# Reading a thioredoxin interface through its mutations

The target is a thioredoxin family protein from an uncultured Alistipes species.

Target sequence: MMKKMLLFLLLAGSTAAAGAQVRFEKLTMTEACAKARRSGKLLFVDLYASWCPPCRMMDKQVFPRHDVGALLAEHCVCVKFDIDRPEGRELARHYGVAAVPTYLICTADGEPLGRIAGAVDAPQFMKDVQTLLDRHRKASGGADAPPAGSSAGASDASDAAPGGGAAVSRRQGLSGAAAQSRGV

Starting sequence of the 65-residue minibinder: MPRRYTVNALYDPELDRPMWQVTPDDEPDRPVAGAAEVDGRYVVYGLDGAISEELRRAALDLLEQ

Co-folded model of the target and the binder:
Amino acid sequence: MMKKMLLFLLLAGSTAAAGAQVRFEKLTMTEACAKARRSGKLLFVDLYASWCPPCRMMDKQVFPRHDVGALLAEHCVCVKFDIDRPEGRELARHYGVAAVPTYLICTADGEPLGRIAGAVDAPQFMKDVQTLLDRHRKASGGADAPPAGSSAGASDASDAAPGGGAAVSRRQGLSGAAAQSRGV
Amino acid sequence: MPRRYTVNALYDPELDRPMWQVTPDDEPDRPVAGAAEVDGRYVVYGLDGAISEELRRAALDLLEQ
């Protein structure tokens, strides 16, 4: 039953620089996660809307580029979801998406590594994607084999009480004035 | 002082749904963002590229009032 002799040739070619445009697969999120797990890849998830002009700009100017397609195909299973449709709407709620387009890079378990919010031109898009991929590579011990055993006793689970300065702001329930810019 | 914005309702005949456009008060003839309501929540987009956190928050605050 074997039929994909051409496919093997493509795999042996490894000419990622001349790859095809971005291929968004028609999978549910569950199916995409399973495929990413089987392939040892991440997920690239495009949350878009049909009424979103910058989403259409990305479809016309960025995703058709072969260098963008090669980068994403090497590292990710790519899927897209319309936030007006049931699955896209649930994913937007789950990931807290309030702007379109939003591009998520996730692990195969659906855990977000980061996101790109809004449309950007292709050079910036590739830079942003590469930054997220590099972050994952470092966190997972990548091929560069970073030194193991960095056991610094710095295990302040509860966000070291901000004596450090970036303490930041997190629990301030203030919000009053800013919440209301309506009509200003 | 933070930049001020105004939200204006739009009708998009192709979509036949309410849309909104955000203009800065100091450049009222230059829209910088748009929005629609999805599932009871507003979702925004930037007209000139990535939407800054400041603009996204300002737009959502105006729309949700």

The site centres on the target's W51, which is surrounded by the binder's L15, R17, M19, A36, V43 and Y45. The binder's fourth strand also forms backbone hydrogen bonds with the target's A98 and V100.

Every structure and binding outcome here is a computational prediction, and none comes from an assay. Each variant is made from, and compared with, the parent sequence, meaning the best design so far.

## The sheet and the W51 patch

Problem: Does T6R weaken binding?

Solution: Yes, it is predicted to weaken it greatly. The binder's T6, on the first strand, has no lasting contact with the target, yet with arginine there the complex cannot be modelled confidently. The contacts don't explain this. Threonine suits β-strands, so the binder's own fold may suffer.

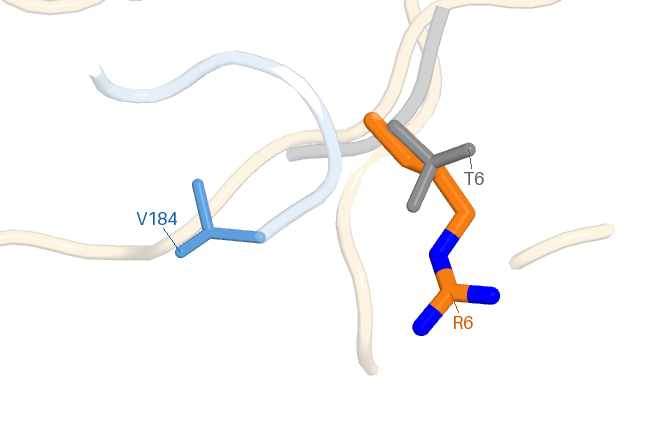
T6R overlaid on the parent's pose near target V184, with the old side chain gray, the new one orange and target residues blue. Only one of the repeated predictions is pictured each time, with dashes for its possible hydrogen bonds; the text goes by what most predictions agree on, which may be fewer bonds.

Problem: What does R41K+Y45H+E64P do to affinity?

Solution: Predicted affinity falls sharply, and no reliable pose emerges. In the parent, R41 on strand 4 grazes the target's A92, R93, V97 and A98, while the helical E64 makes no regular contact. Y45 rests against the target's W51, P53, P54 and V100. Shrinking that ring or putting proline in a helix could each hurt, but this variant cannot separate the causes.

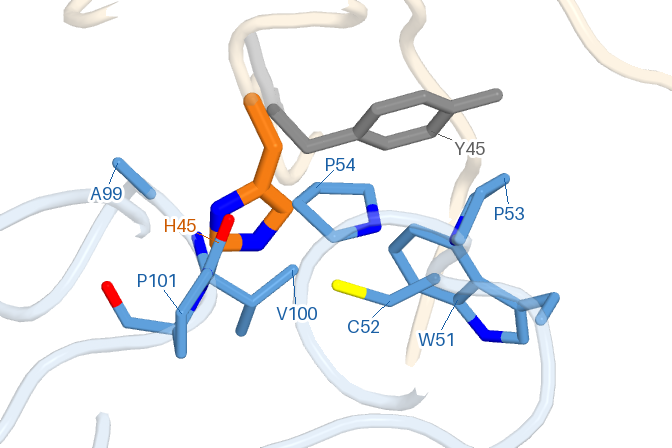
Y45H overlaid on the parent's pose, with target W51, C52, P53, P54, A99, V100 and P101.

Problem: Does the Y45D variant bind more tightly than the parent sequence?

Solution: No, computed binding is far weaker, with no trustworthy placement on the target. Tyrosine lays a broad aromatic face against the target's tryptophan, prolines and valine. Aspartate is short and charged, so it probably leaves this nonpolar patch uncovered and is costly to bury.

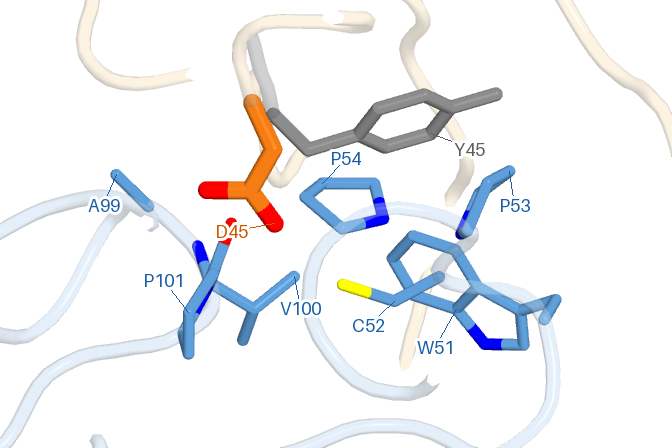
Y45D overlaid on the parent's pose, with target W51, C52, P53, P54, A99, V100 and P101.

Problem: Does L15G make the binder hold on more tightly or more loosely?

Solution: Much more loosely, the prediction says. The binder's L15 reaches from a loop to press on the target's W51, and the glycine variant has no convincing pose. Removing the side chain likely exposes part of the tryptophan and makes the loop floppier.

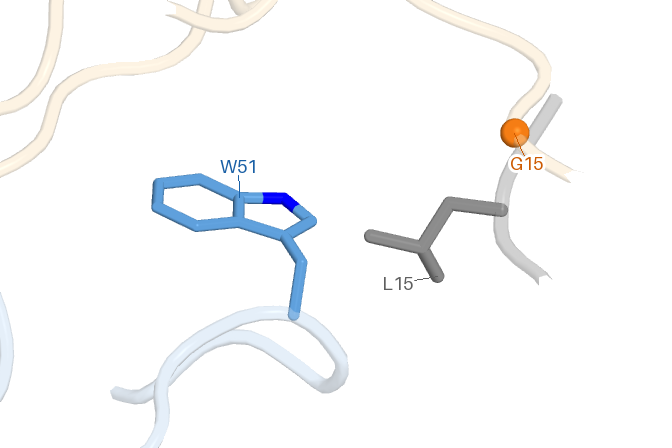
L15G overlaid on the parent's pose beside target W51.

## The flanks of the site

Problem: Could R41L cost the binder some of its grip?

Solution: Yes, the modelled grip loosens. Arginine brushes the target's A92, R93, V97 and A98, whereas leucine keeps no consistent contact. The binder shifts and its D39 gains a salt bridge to the target's R89, but this does not compensate. A long side chain with a polar tip may suit this rim better.

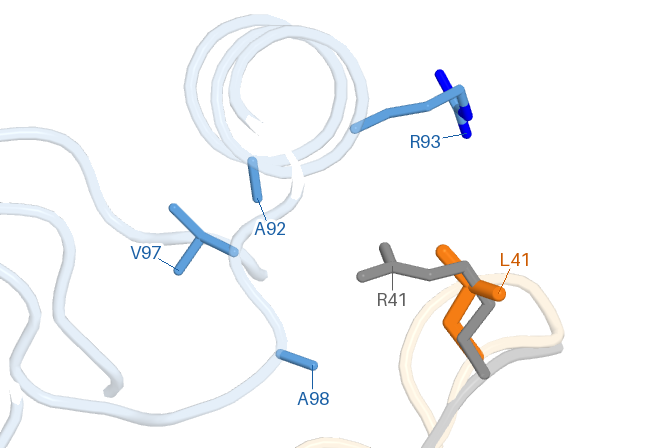
R41L with target A92, R93, V97 and A98.

Problem: Is it true that D25W+A36R+Q65R binds more poorly than the parent sequence?

Solution: Yes, far more poorly by prediction, and its position becomes uncertain. In the parent, the loop residue D25 makes no sustained contact, Q65 skims the target's R182, and A36 on strand 3 sits against the target's W51. Arginine could crowd the tryptophan, though the other mutations may share the blame.

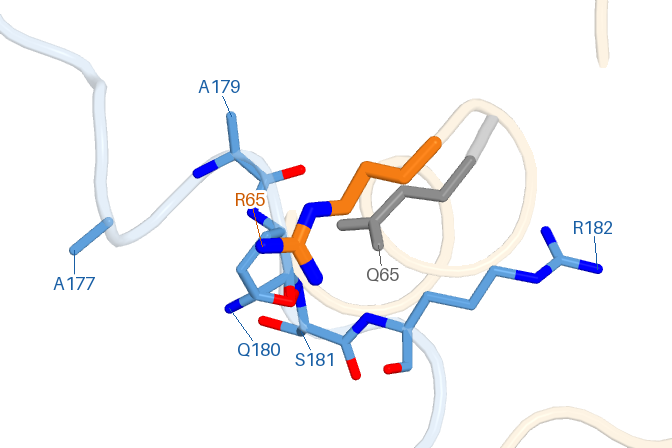
Q65R overlaid on the parent's pose, with target A177, A179, Q180, S181 and R182.

Problem: Does L62Y weaken binding?

Solution: Yes, the predicted loss is large, and no dependable pose remains. L62, in the binder's helix, hydrogen-bonds through its backbone to the target's R182. Tyrosine has the same backbone, so that contact offers little explanation. The bigger ring might disturb the helix's packing.

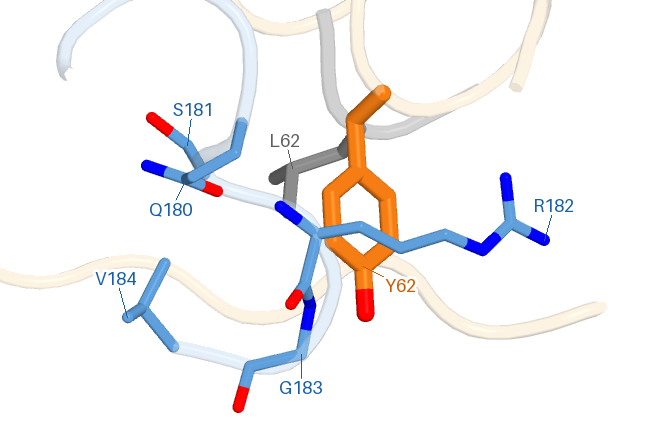
L62Y overlaid on the parent's pose, with target Q180, S181, R182, G183 and V184.

## Around the target's tryptophan

Problem: How does L15Y affect affinity?

Solution: Predicted affinity increases. Leucine contacts only the target's W51. In a shifted pose, tyrosine lies against both S50 and W51 of the target and hydrogen-bonds to the S50 backbone and the target's R56. Taken with L15G, this suggests the position rewards a sizeable side chain that covers the tryptophan, especially one with a polar tip. L15Y joins the parent sequence.

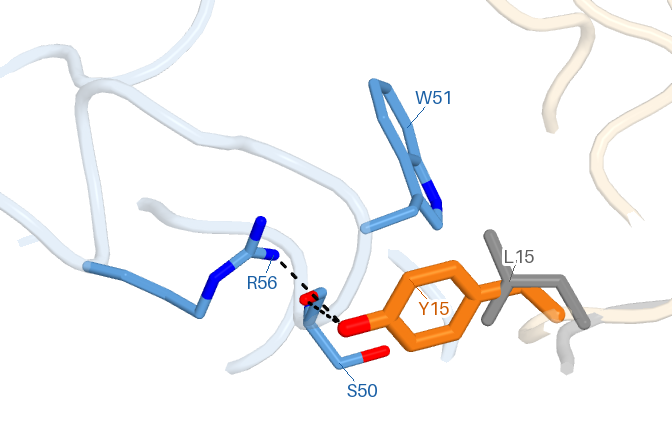
L15Y with target S50, W51 and R56.

Problem: Does A36E+G46A+R56F bind more tightly than the parent sequence?

Solution: No, modelled binding is much weaker, and the complex has no clear arrangement. In the parent, A36 meets the target's W51, G46 on strand 4 just reaches P54, and the binder's helical R56 grazes A98 and A99. Both variants with a larger, charged residue at position 36 fare badly, which hints at limited room, but neither isolates that mutation.

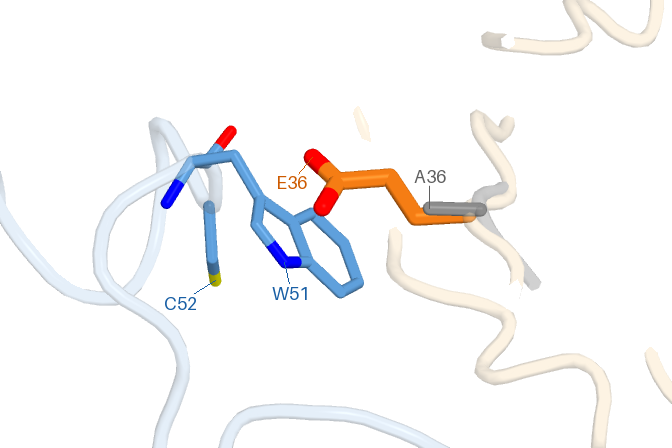
A36E overlaid on the parent's pose, with target W51 and C52.

## The helix and nearby loops

Problem: Does R56M in the binder make binding tighter or looser?

Solution: Tighter, according to the prediction. Arginine only skims the target's A98 and A99, while methionine settles against A98. A flexible, uncharged chain plausibly suits that small nonpolar surface. As the pose adjusts, the binder's G49 gains a backbone hydrogen bond with the target's A119, and V44 stops packing against A99. R56M is carried forward alongside L15Y.

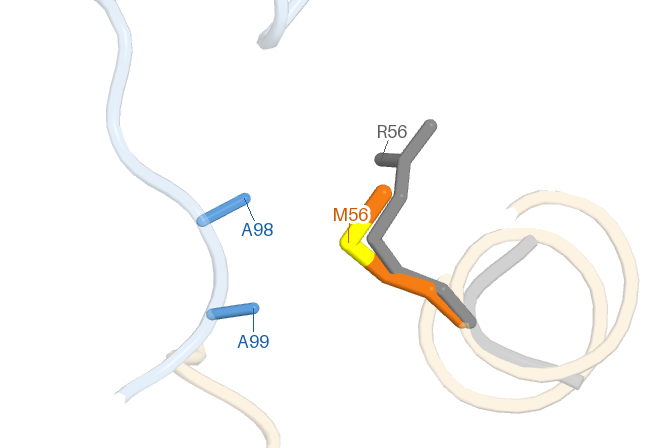
R56M, with the old binder overlaid on the new pose, beside target A98 and A99.

Problem: Could R3L+D61A+L62R loosen the grip?

Solution: Yes, the computed grip slackens. Position 3, in a loop, and position 61, in the helix, have no persistent contact before or after. L62 now lightly touches the target's R170, and its replacement loses that touch as the pose moves. Repulsion between the two arginines is possible, but so small a contact change cannot identify the cause.

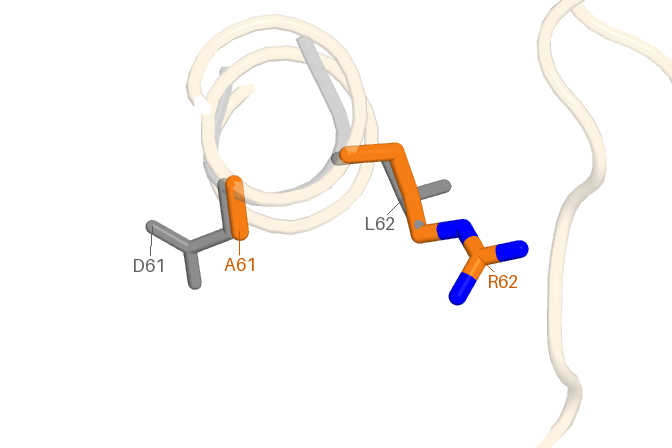
L62R and D61A, with the old binder overlaid on the new pose and no target residue close enough to draw.

Problem: Is it true that G49S+E54D+Q65E binds more poorly than the parent sequence?

Solution: Yes, it is expected to bind less well. The pose shifts, and the loop's backbone hydrogen bond from G49 to the target's A119 gives way to a faint contact from serine. Q65 packs against the target's R170, which glutamate hardly reaches. In the helix, D54 brushes the target's P162, where E54 had no regular partner. Glycine may allow a backbone shape that serine resists, though the three effects remain entangled.

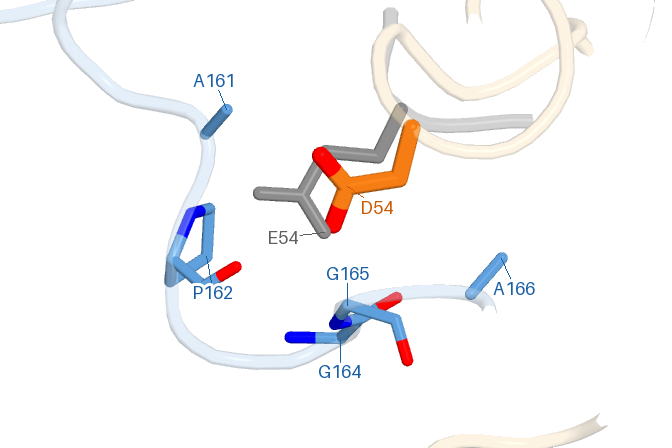
E54D, with the old binder overlaid on the new pose, near target A161, P162, G164, G165 and A166.

## The strands and the margins

Problem: Does Y45H alone weaken binding?

Solution: Yes, predicted binding drops steeply, leaving no credible pose. Histidine is aromatic but smaller and more polar than tyrosine, and probably cannot cover the target's W51, P53, P54 and V100 as well. This agrees with Y45D and suggests that Y45H could account for the earlier result with R41K+Y45H+E64P.

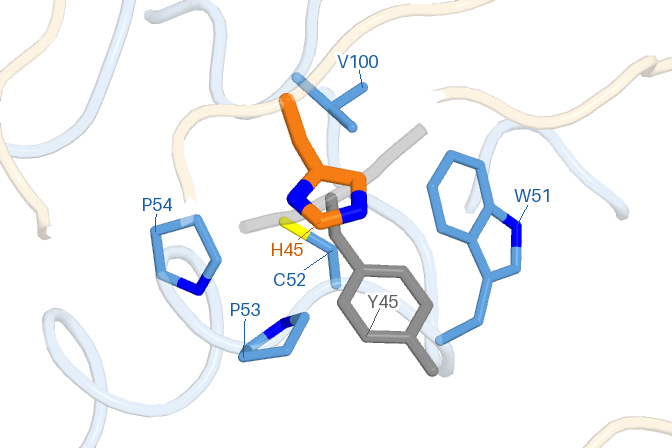
Y45H with target W51, C52, P53, P54 and V100.

Problem: What is the effect of N8T on affinity?

Solution: There is no discernible effect on predicted affinity. The pose moves, but neither asparagine nor threonine at this first-strand position keeps contact with the target. The parent sequence retains N8.

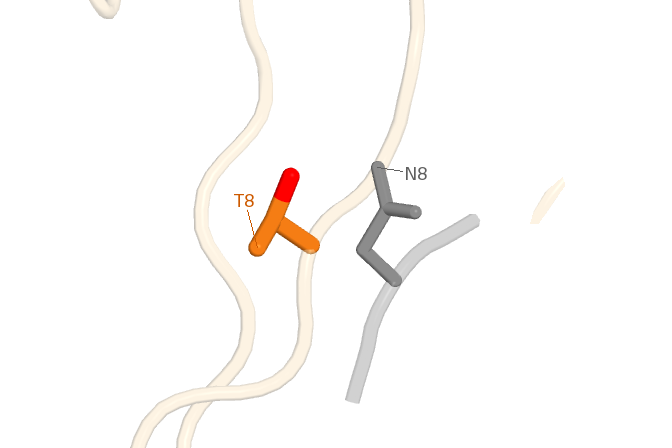
N8T, with no target residue close enough to draw.

Problem: Does L10Y+L47A+R57E bind more tightly than the parent sequence?

Solution: Yes, it is predicted to bind more tightly. Position 10 on the first strand and position 47 in a loop make no lasting contact in either design, and the helical R57 gives up a glancing contact with the target's A166. The pose shifts, bringing the binder's V38 against the target's R89. The benefit seems indirect and cannot be assigned to one mutation. All three are kept.

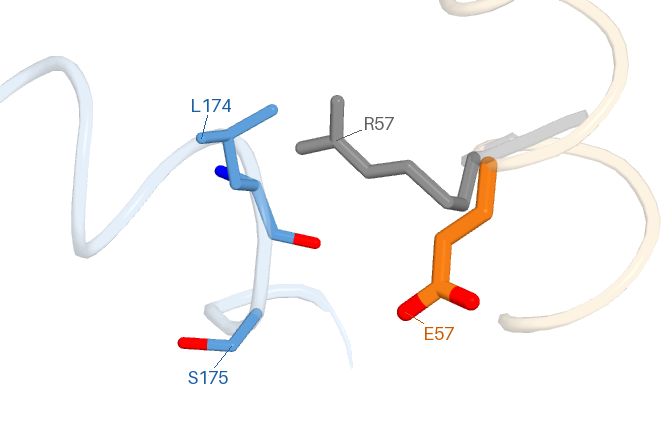
R57E, with the old binder overlaid on the new pose, near target L174 and S175.

## The resulting complex

The best design carries L10Y+L15Y+L47A+R56M+R57E. Its interface is modelled with confidence, and it is predicted to bind far better than the starting sequence.

Final sequence: MPRRYTVNAYYDPEYDRPMWQVTPDDEPDRPVAGAAEVDGRYVVYGADGAISEELMEAALDLLEQ

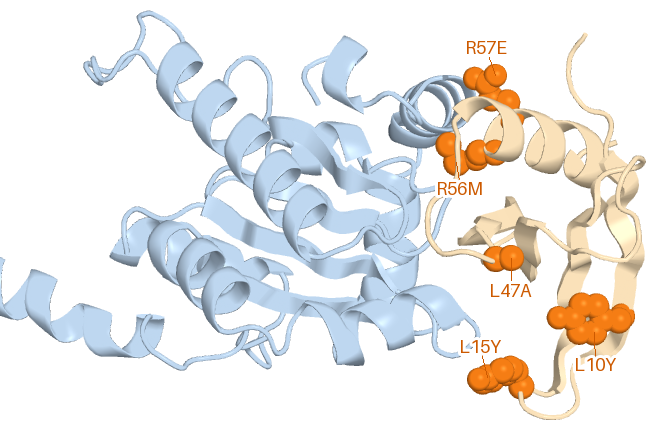
The whole final complex, with the target pale blue, the binder pale orange and side chains that differ from the start as orange spheres.

## What this target wants

The predictions favor a binder that encloses the target's W51, here with Y15, R17, M19, A36, V43 and Y45. Position 15 does best with tyrosine, which adds hydrogen bonds to its packing. Position 45 favors a large aromatic ring spanning the target's W51 to P54 and V100. The nonpolar V43 also reaches I83 and A98 to V100, and methionine at binder position 56 is preferred to arginine near A98.

Backbone hydrogen bonds align the modelled complex, joining the binder's V44 to the target's A98 and V100, and G49 and A50 to A119. Around them, salt bridges link the binder's R17, D39 and E64 to the target's D84, R93 and R170, respectively, while V38 packs against I83 and R89.

The predictions argue against glycine at 15, histidine or aspartate at 45, and leucine at 41. T6R and L62Y also do badly, so positions with little side-chain contact are not automatically free to change. Keeping A36 and G49 small looks prudent, although that evidence comes only from combined mutations.